# Side-chain substitutions in a nanobody against a Streptomyces CopY family regulator

The site on this Streptomyces CopY family transcriptional regulator is rich in alanine, valine, proline and glutamine, with few charged residues. A binder must therefore fit against mostly small nonpolar side chains while satisfying the amides and backbone groups among them. Nothing here is measured: all structures and effects on binding are computational predictions.

Target sequence: MTLGALESAVMRVCWEVQAPVTVRAVLDRLNEGRERPLAYTTVMTVMTRLAEKRLLDRAIQGRGYAYTAAVADEAAIAVREVLRAHGDAAVAHFAAEASLDPQLRDRLRRLLEQSP

Starting nanobody: QVQLVESGGGLVQPGGSLRLSCAASGFTFSDYNMIWVRQAPGKGPEWIAYIKADGTIYRDDSTKGRFTISRDNAKNTLYLQMTSLKPEDTALYYCARQLRYGGGFAYRGPGTQVTVSS

Computed backbone of the complex, before any changes:
Amino acid sequence: MTLGALESAVMRVCWEVQAPVTVRAVLDRLNEGRERPLAYTTVMTVMTRLAEKRLLDRAIQGRGYAYTAAVADEAAIAVREVLRAHGDAAVAHFAAEASLDPQLRDRLRRLLEQSP
Amino acid sequence: QVQLVESGGGLVQPGGSLRLSCAASGFTFSDYNMIWVRQAPGKGPEWIAYIKADGTIYRDDSTKGRFTISRDNAKNTLYLQMTSLKPEDTALYYCARQLRYGGGFAYRGPGTQVTVSS
Repeated sequence: MTLGALESAVMRVCWEVQAPVTVRAVLDRLNEGRERPLAYTTVMTVMTRLAEKRLLDRAIQGRGYAYTAAVADEAAIAVREVLRAHGDAAVAHFAAEASLDPQLRDRLRRLLEQSP
Repeated sequence: QVQLVESGGGLVQPGGSLRLSCAASGFTFSDYNMIWVRQAPGKGPEWIAYIKADGTIYRDDSTKGRFTISRDNAKNTLYLQMTSLKPEDTALYYCARQLRYGGGFAYRGPGTQVTVSS
């Protein structure tokens, strides 16, 4: 899955804030320093689309929605896409790569012991 | 295994107060951001208040001043102090834990019912 430029910019704002944000809050962050400001409806449409793609979670807040990132970073998006596209084959290849690299193997083992 | 169990709900008259608790186990509570969510019949979920591991608080403007989120990391417990309760606050209230590194909220408790009625 490839994100458009504005989709990527919105995701970066959500990752930087690390708390629930409104469309207004994202809009204001994106418009900092812009010569031609984005319209509210443009940002709202993008955030709605990202929620439909399950890259943002949203819930009611006041008269609208608050959003948080549903994925931790761009690497999480890439891994999700590889697993969606290739399923068990991707898992086998991840295991093979870890088997060839003792540092990666040890780090992966440690991460699997942690609560996600 | 991650477990969250809410308590403290019940029937209360308008203007009353309740303190909800969320007991956490199966993970290092102090490392994780937490949220209170409510859901009334026929409505979608509504984020009430969010608290980060470092204690930073974000809350819904519509309940500003009436609901206070807090955490006691020594007791692995999240709290929601509710005051000046109104009939429209009637809902199932549950806590949820954010995934590590700022992902979504994958773990929630079963909730505790709050009913505000005369």

Residues are numbered sequentially along each chain, not by an antibody scheme. In the starting model, binder framework residue Trp47 lies against target Pro20 and the strand residues Arg58, Ala59 and Ala66 to Thr68. Tyr50 and Tyr58 of the binder's CDR2 loop cover target Ala19, while CDR1 and CDR3 reach the target's C-terminal Ser115 and Pro116. Each design makes one substitution in the baseline, the best design up to that point.

Design 1. Leu99→Asn in CDR3 is expected to enhance affinity. Leucine rests on target Pro116, whereas asparagine has no lasting partner, so the benefit may be indirect. Binder Arg97, Gln98 and Arg100 gain hydrogen bonds to the target backbone at Pro116, Gln18 and Ser115, respectively, apparently outweighing bonds lost by binder Tyr32, Tyr50 and Arg97. This design becomes the baseline.

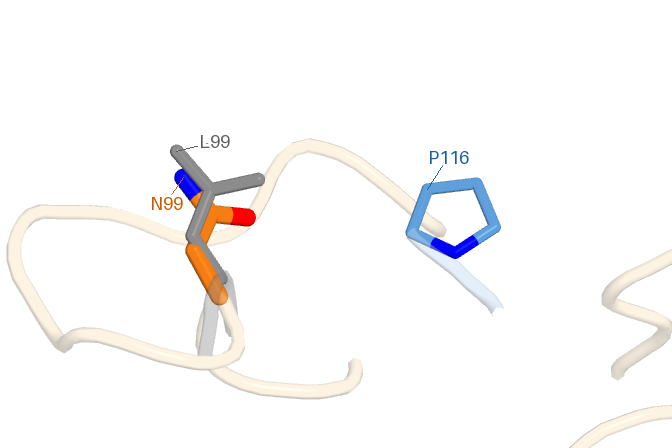
Leu99→Asn beside target Pro116, with the old side chain in gray, the new one in orange and the target in blue. These views use one predicted model apiece and draw its polar contacts as dashes; the description keeps to bonds found in a majority of the models.

Design 2. Arg100→Tyr in CDR3 is expected to reduce affinity sharply. Arginine lies along target Gln114 and hydrogen-bonds to it and to the Ser115 backbone; with tyrosine, the nanobody cannot be placed reliably. A rigid ring is probably a poor replacement for a long, flexible hydrogen-bond donor.

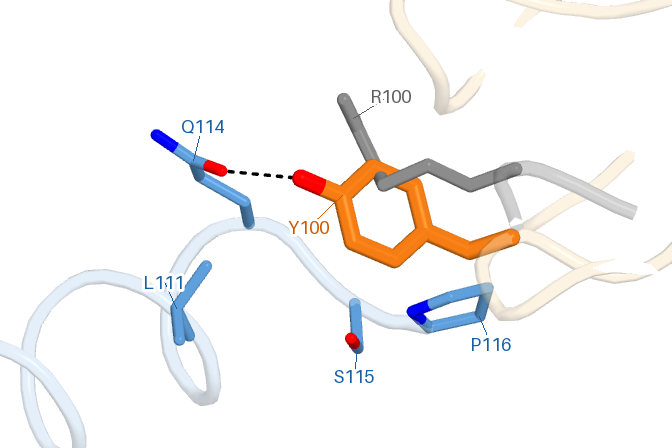
Arg100→Tyr with target Leu111, Gln114, Ser115 and Pro116.

Design 3. With Tyr32→Leu in CDR1, expected affinity falls. Tyrosine only grazes target Pro116, and leucine makes no persistent contact. Binder Gln98 and Arg100 lose their hydrogen bonds to target Gln18 and Gln114, which pair with binder Tyr50 and Tyr101 instead. The ring may thus matter chiefly for positioning CDR3.

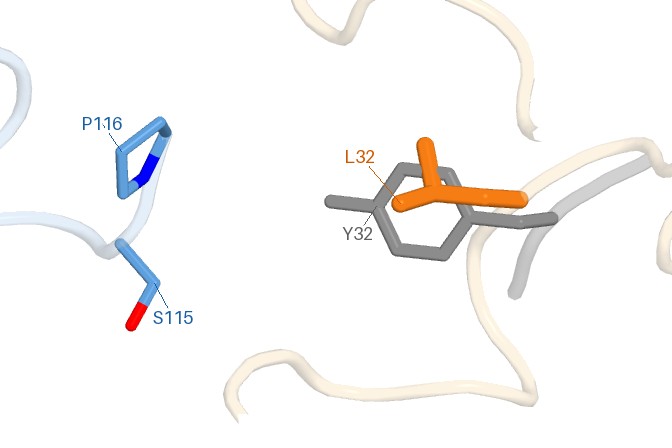
Tyr32→Leu near target Ser115 and Pro116.

Design 4. Gln98→Tyr in CDR3 brings a large predicted reduction in affinity. Glutamine hydrogen-bonds to the backbone of target Gln18, while the variant yields no dependable binding geometry. Tyrosine can also donate a hydrogen bond, but its ring may hold the donor out of position.

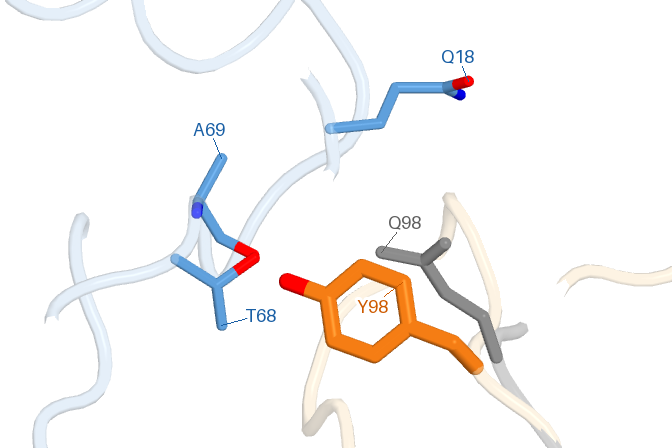
Gln98→Tyr, laid onto the earlier design's pose, with target Gln18, Thr68 and Ala69.

Design 5. Gly103→Met in CDR3 is expected to reduce affinity greatly. Glycine skims the target from Ala69 to Ala72, and the methionine variant has no well-defined placement. A nonpolar side chain here might crowd the target backbone without offering it a polar partner.

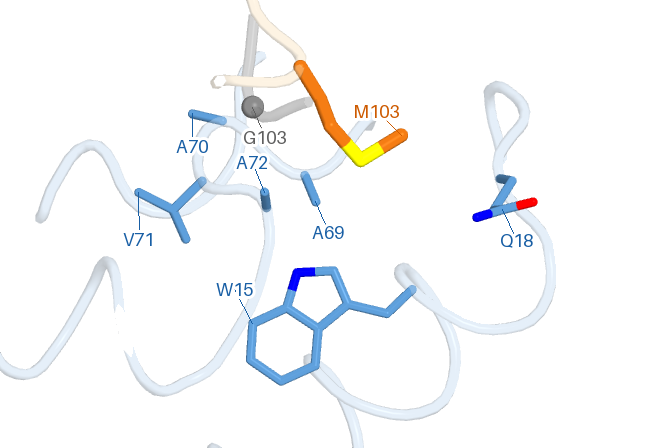
Gly103→Met with target Trp15, Gln18 and Ala69 to Ala72.

Design 6. For Tyr32→Ser, the expected loss of affinity is large. Tyrosine's faint contact with target Pro116 does not explain why the whole complex becomes uncertain. Since serine fares worse than leucine, bulk at this binder position may support the neighboring loop.

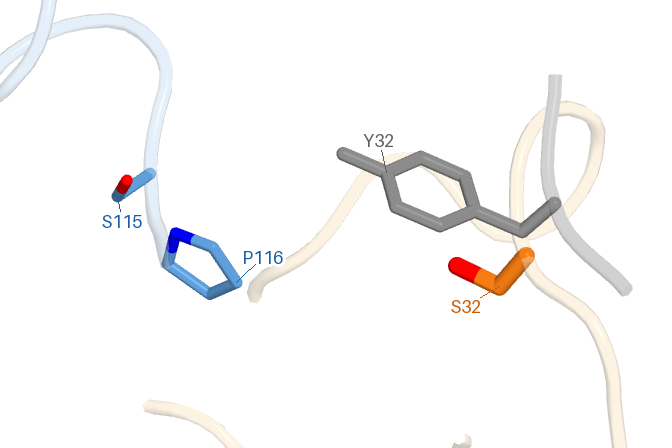
Tyr32→Ser near target Ser115 and Pro116.

Design 7. Gly103→Leu strongly reduces predicted affinity. Glycine's light contact with target Ala69 to Ala72 gives way to a model too uncertain to interpret. Together with methionine, this suggests that purely hydrophobic bulk suits the position poorly, whether branched or not.

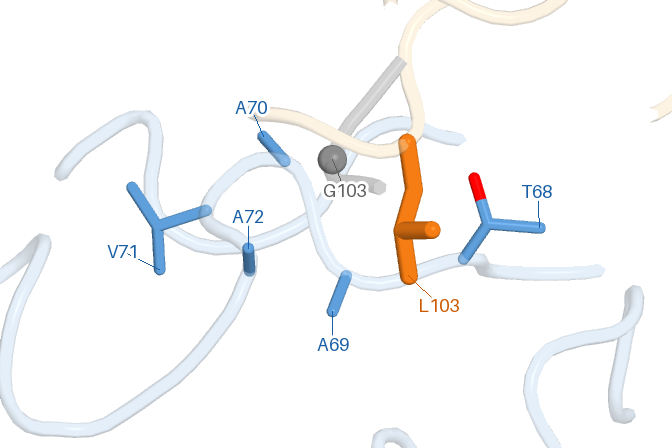
Gly103→Leu alongside target Thr68 to Ala72.

Design 8. Lys52→Leu in CDR2 is expected to reduce affinity substantially. Lysine hydrogen-bonds to the backbone of target Val17, at the end of a helix, whereas leucine merely brushes target Gln18. Binder Tyr50 also replaces Gln98 as the partner of the target's Gln18 backbone. Removing the donor at position 52 is the likely cost.

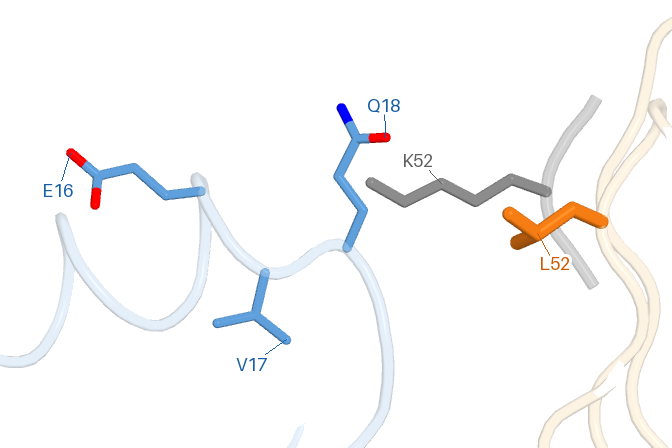
Lys52→Leu with target Glu16, Val17 and Gln18.

Design 9. Gly104→Thr in CDR3 lowers expected affinity. Glycine's main-chain hydrogen bond with target Ala69 is exchanged for threonine packing against Ala70. Elsewhere in CDR3, new bonds form to target Ala72, Ser115 and Pro116, but others disappear, including that from binder Arg100 to target Gln114. A β-branched residue may disfavor the backbone shape that glycine allows.

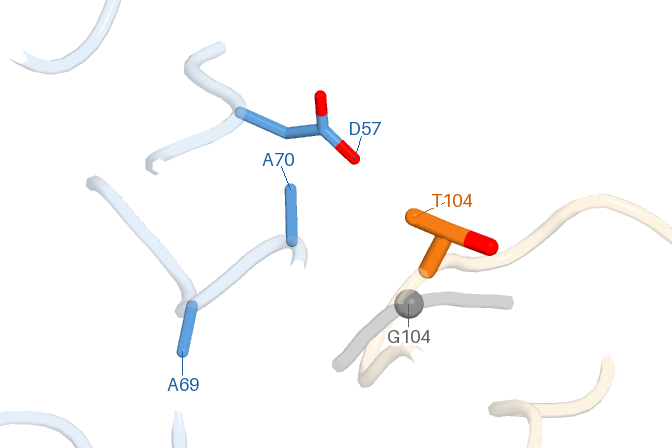
Gly104→Thr with target Asp57, Ala69 and Ala70.

Design 10. With Gln98→Thr, affinity is expected to drop steeply. The baseline's bond to the target Gln18 backbone has no clear counterpart, as the variant cannot be positioned with confidence. Threonine is polar but probably too short to span the same gap.

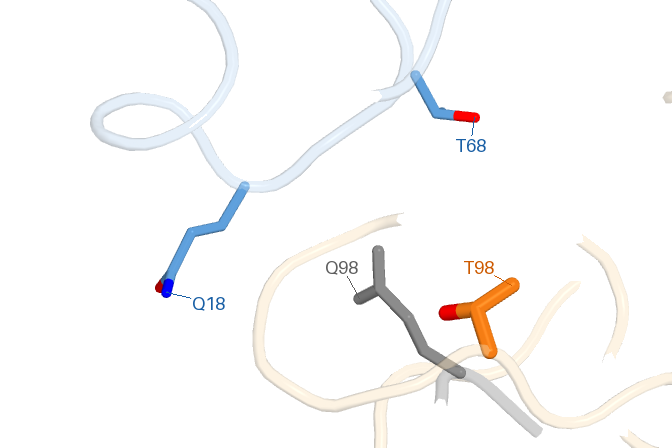
Gln98→Thr with target Gln18 and Thr68.

Design 11. Gln98→His is expected to reduce affinity. Histidine settles against target Thr68 instead of bonding to the Gln18 backbone. Binder Asn33 takes up that bond, but binder Arg97 and Arg100 lose hydrogen bonds to the target's C-terminal tail. Glutamine may therefore help to hold the rest of CDR3 in place.

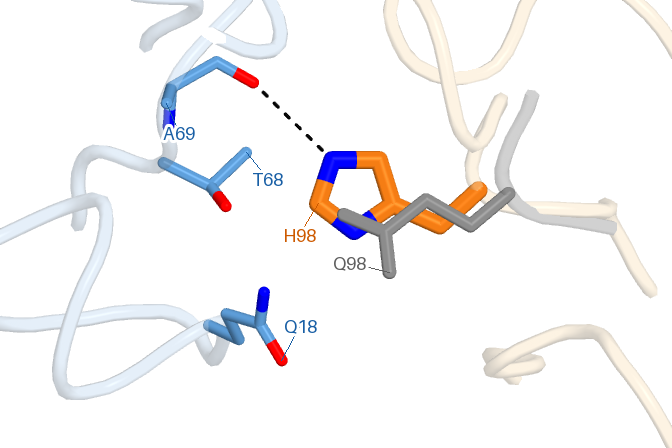
Gln98→His with target Gln18, Thr68 and Ala69.

Design 12. Arg97→Tyr in CDR3 leaves predicted affinity much reduced. Arginine hydrogen-bonds to the backbone of target Pro116, and no trustworthy arrangement emerges with tyrosine. Oxygen atoms at the end of the modelled target chain plausibly favor a positively charged donor over a neutral ring.

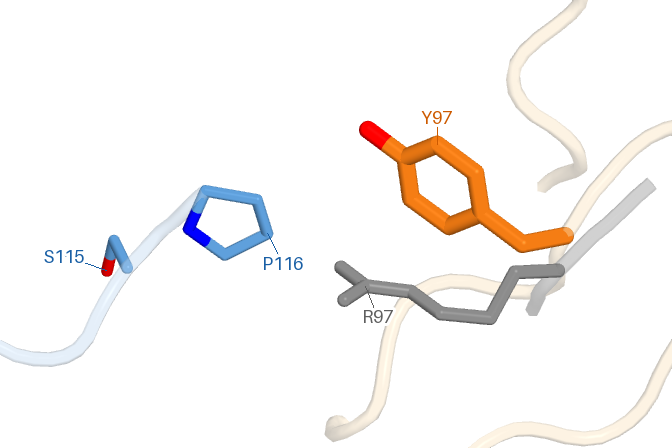
Arg97→Tyr near target Ser115 and Pro116.

Design 13. Tyr101→Leu in CDR3 is expected to enhance affinity. Tyrosine lightly contacts target Ala72, Leu111 and Gln114, and leucine keeps only the marginal contact with Ala72. The gains lie nearby: binder Arg97 bonds to target Ser115, binder Asn99 rests on target Pro116, and binder Arg100 forms a main-chain bond with that proline. The smaller residue may let the tail sit closer, and it is carried forward with Asn99.

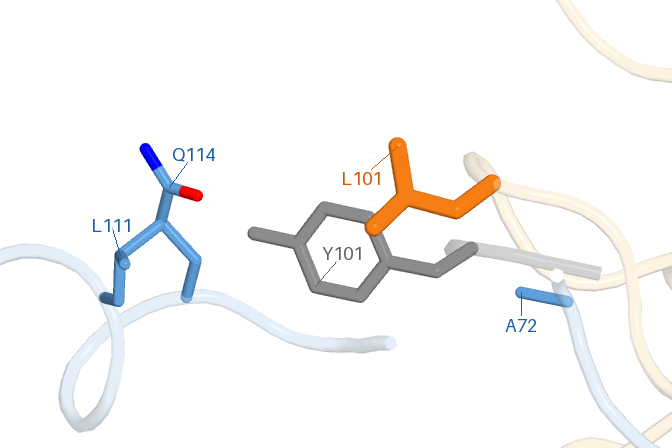
Tyr101→Leu with target Ala72, Leu111 and Gln114.

Design 14. Lys52→Tyr raises expected affinity. Unlike leucine, tyrosine preserves the hydrogen bond to the target Val17 backbone, suggesting that this position needs a donor more than a charge. In the binder framework, Asp60 gains a hydrogen bond to target Gln61 and Ser62 packs against it, perhaps through a small shift in orientation. Tyr52 joins the baseline.

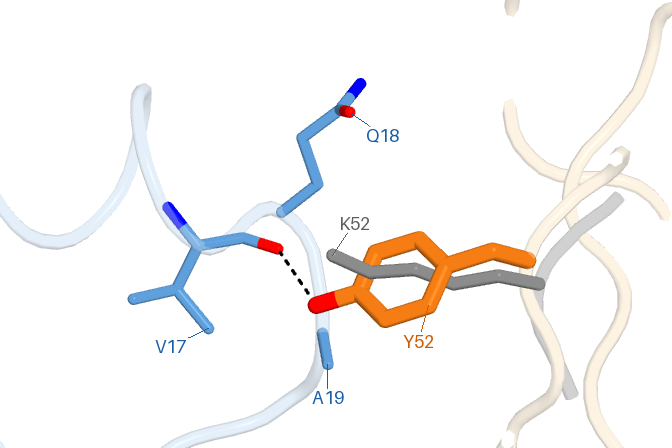
Lys52→Tyr with target Val17, Gln18 and Ala19.

Design 15. Gly103→Arg is expected to leave affinity essentially unchanged. Where glycine only skims the surface, arginine lies against target Ala70 to Ala72 and hydrogen-bonds to target Gln18. Binder Tyr32 and Asn33 also gain bonds, while binder Tyr107 leaves target Ser115. A polar tip may offset the cost of bulk, although methionine and leucine were tested on an earlier baseline. Glycine is retained.

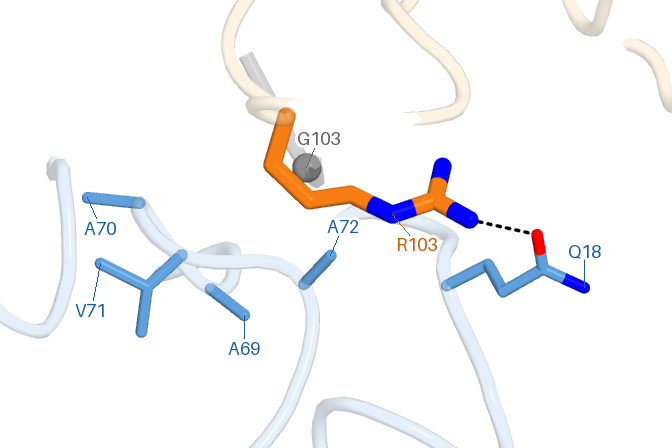
Gly103→Arg with target Gln18 and Ala69 to Ala72.

Design 16. For Gln98→Phe, a severe reduction in affinity is expected. The phenyl ring cannot reproduce glutamine's hydrogen bond to the target Gln18 backbone, and the complex has no reliable geometry. As with tyrosine, threonine and histidine, the result points to a need for both glutamine's reach and its amide.

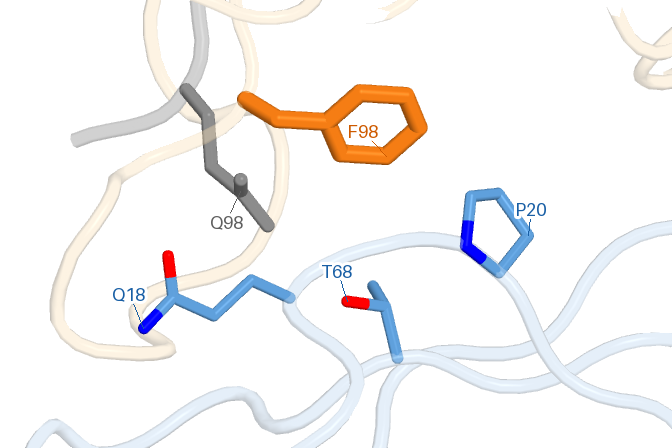
Gln98→Phe with target Gln18, Pro20 and Thr68.

The best design overall is design 14, which combines Leu99→Asn, Tyr101→Leu and Lys52→Tyr. Its interface is modelled with confidence, and its predicted affinity is far above that of the starting nanobody.

Final nanobody: QVQLVESGGGLVQPGGSLRLSCAASGFTFSDYNMIWVRQAPGKGPEWIAYIYADGTIYRDDSTKGRFTISRDNAKNTLYLQMTSLKPEDTALYYCARQNRLGGGFAYRGPGTQVTVSS

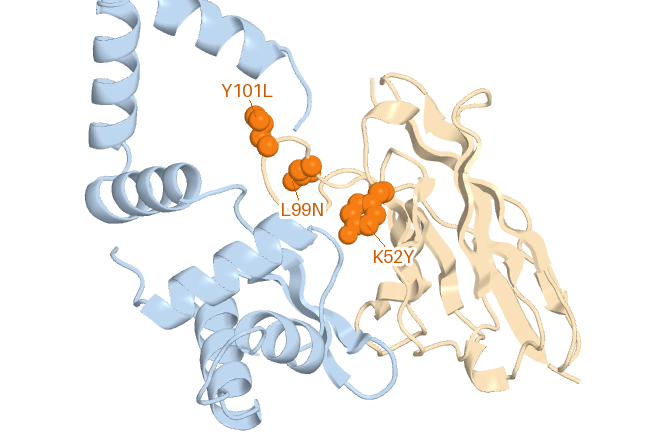
The final complex, with the target in pale blue, the binder in pale orange and the side chains that differ from the start as orange spheres.

Against this target, the predictions favor aromatic packing surrounded by hydrogen bonds to exposed backbone. Binder Trp47 covers the target's strands and Pro20, binder Tyr50 and Tyr58 cover target Ala19, and binder Glu46, Asp60 and Ser62 meet target Ile60 to Gly62. None of these positions is varied here, so their importance is inferred from contacts alone.

Among the binder positions tested, the models favor a donor at 52, preferably tyrosine, for target Val17; glutamine at 98 for target Gln18; and arginines at 97 and 100 for the target's tail. Binder residues with little side-chain contact also matter, with tyrosine preferred at 32, asparagine at 99, leucine at 101 and glycine at 104, while 103 accepts glycine or arginine. The predictions argue against shrinking Tyr32, adding purely hydrophobic bulk at 103, putting aromatic rings at 97, 98 or 100, or replacing a donor to the target backbone with a nonpolar side chain.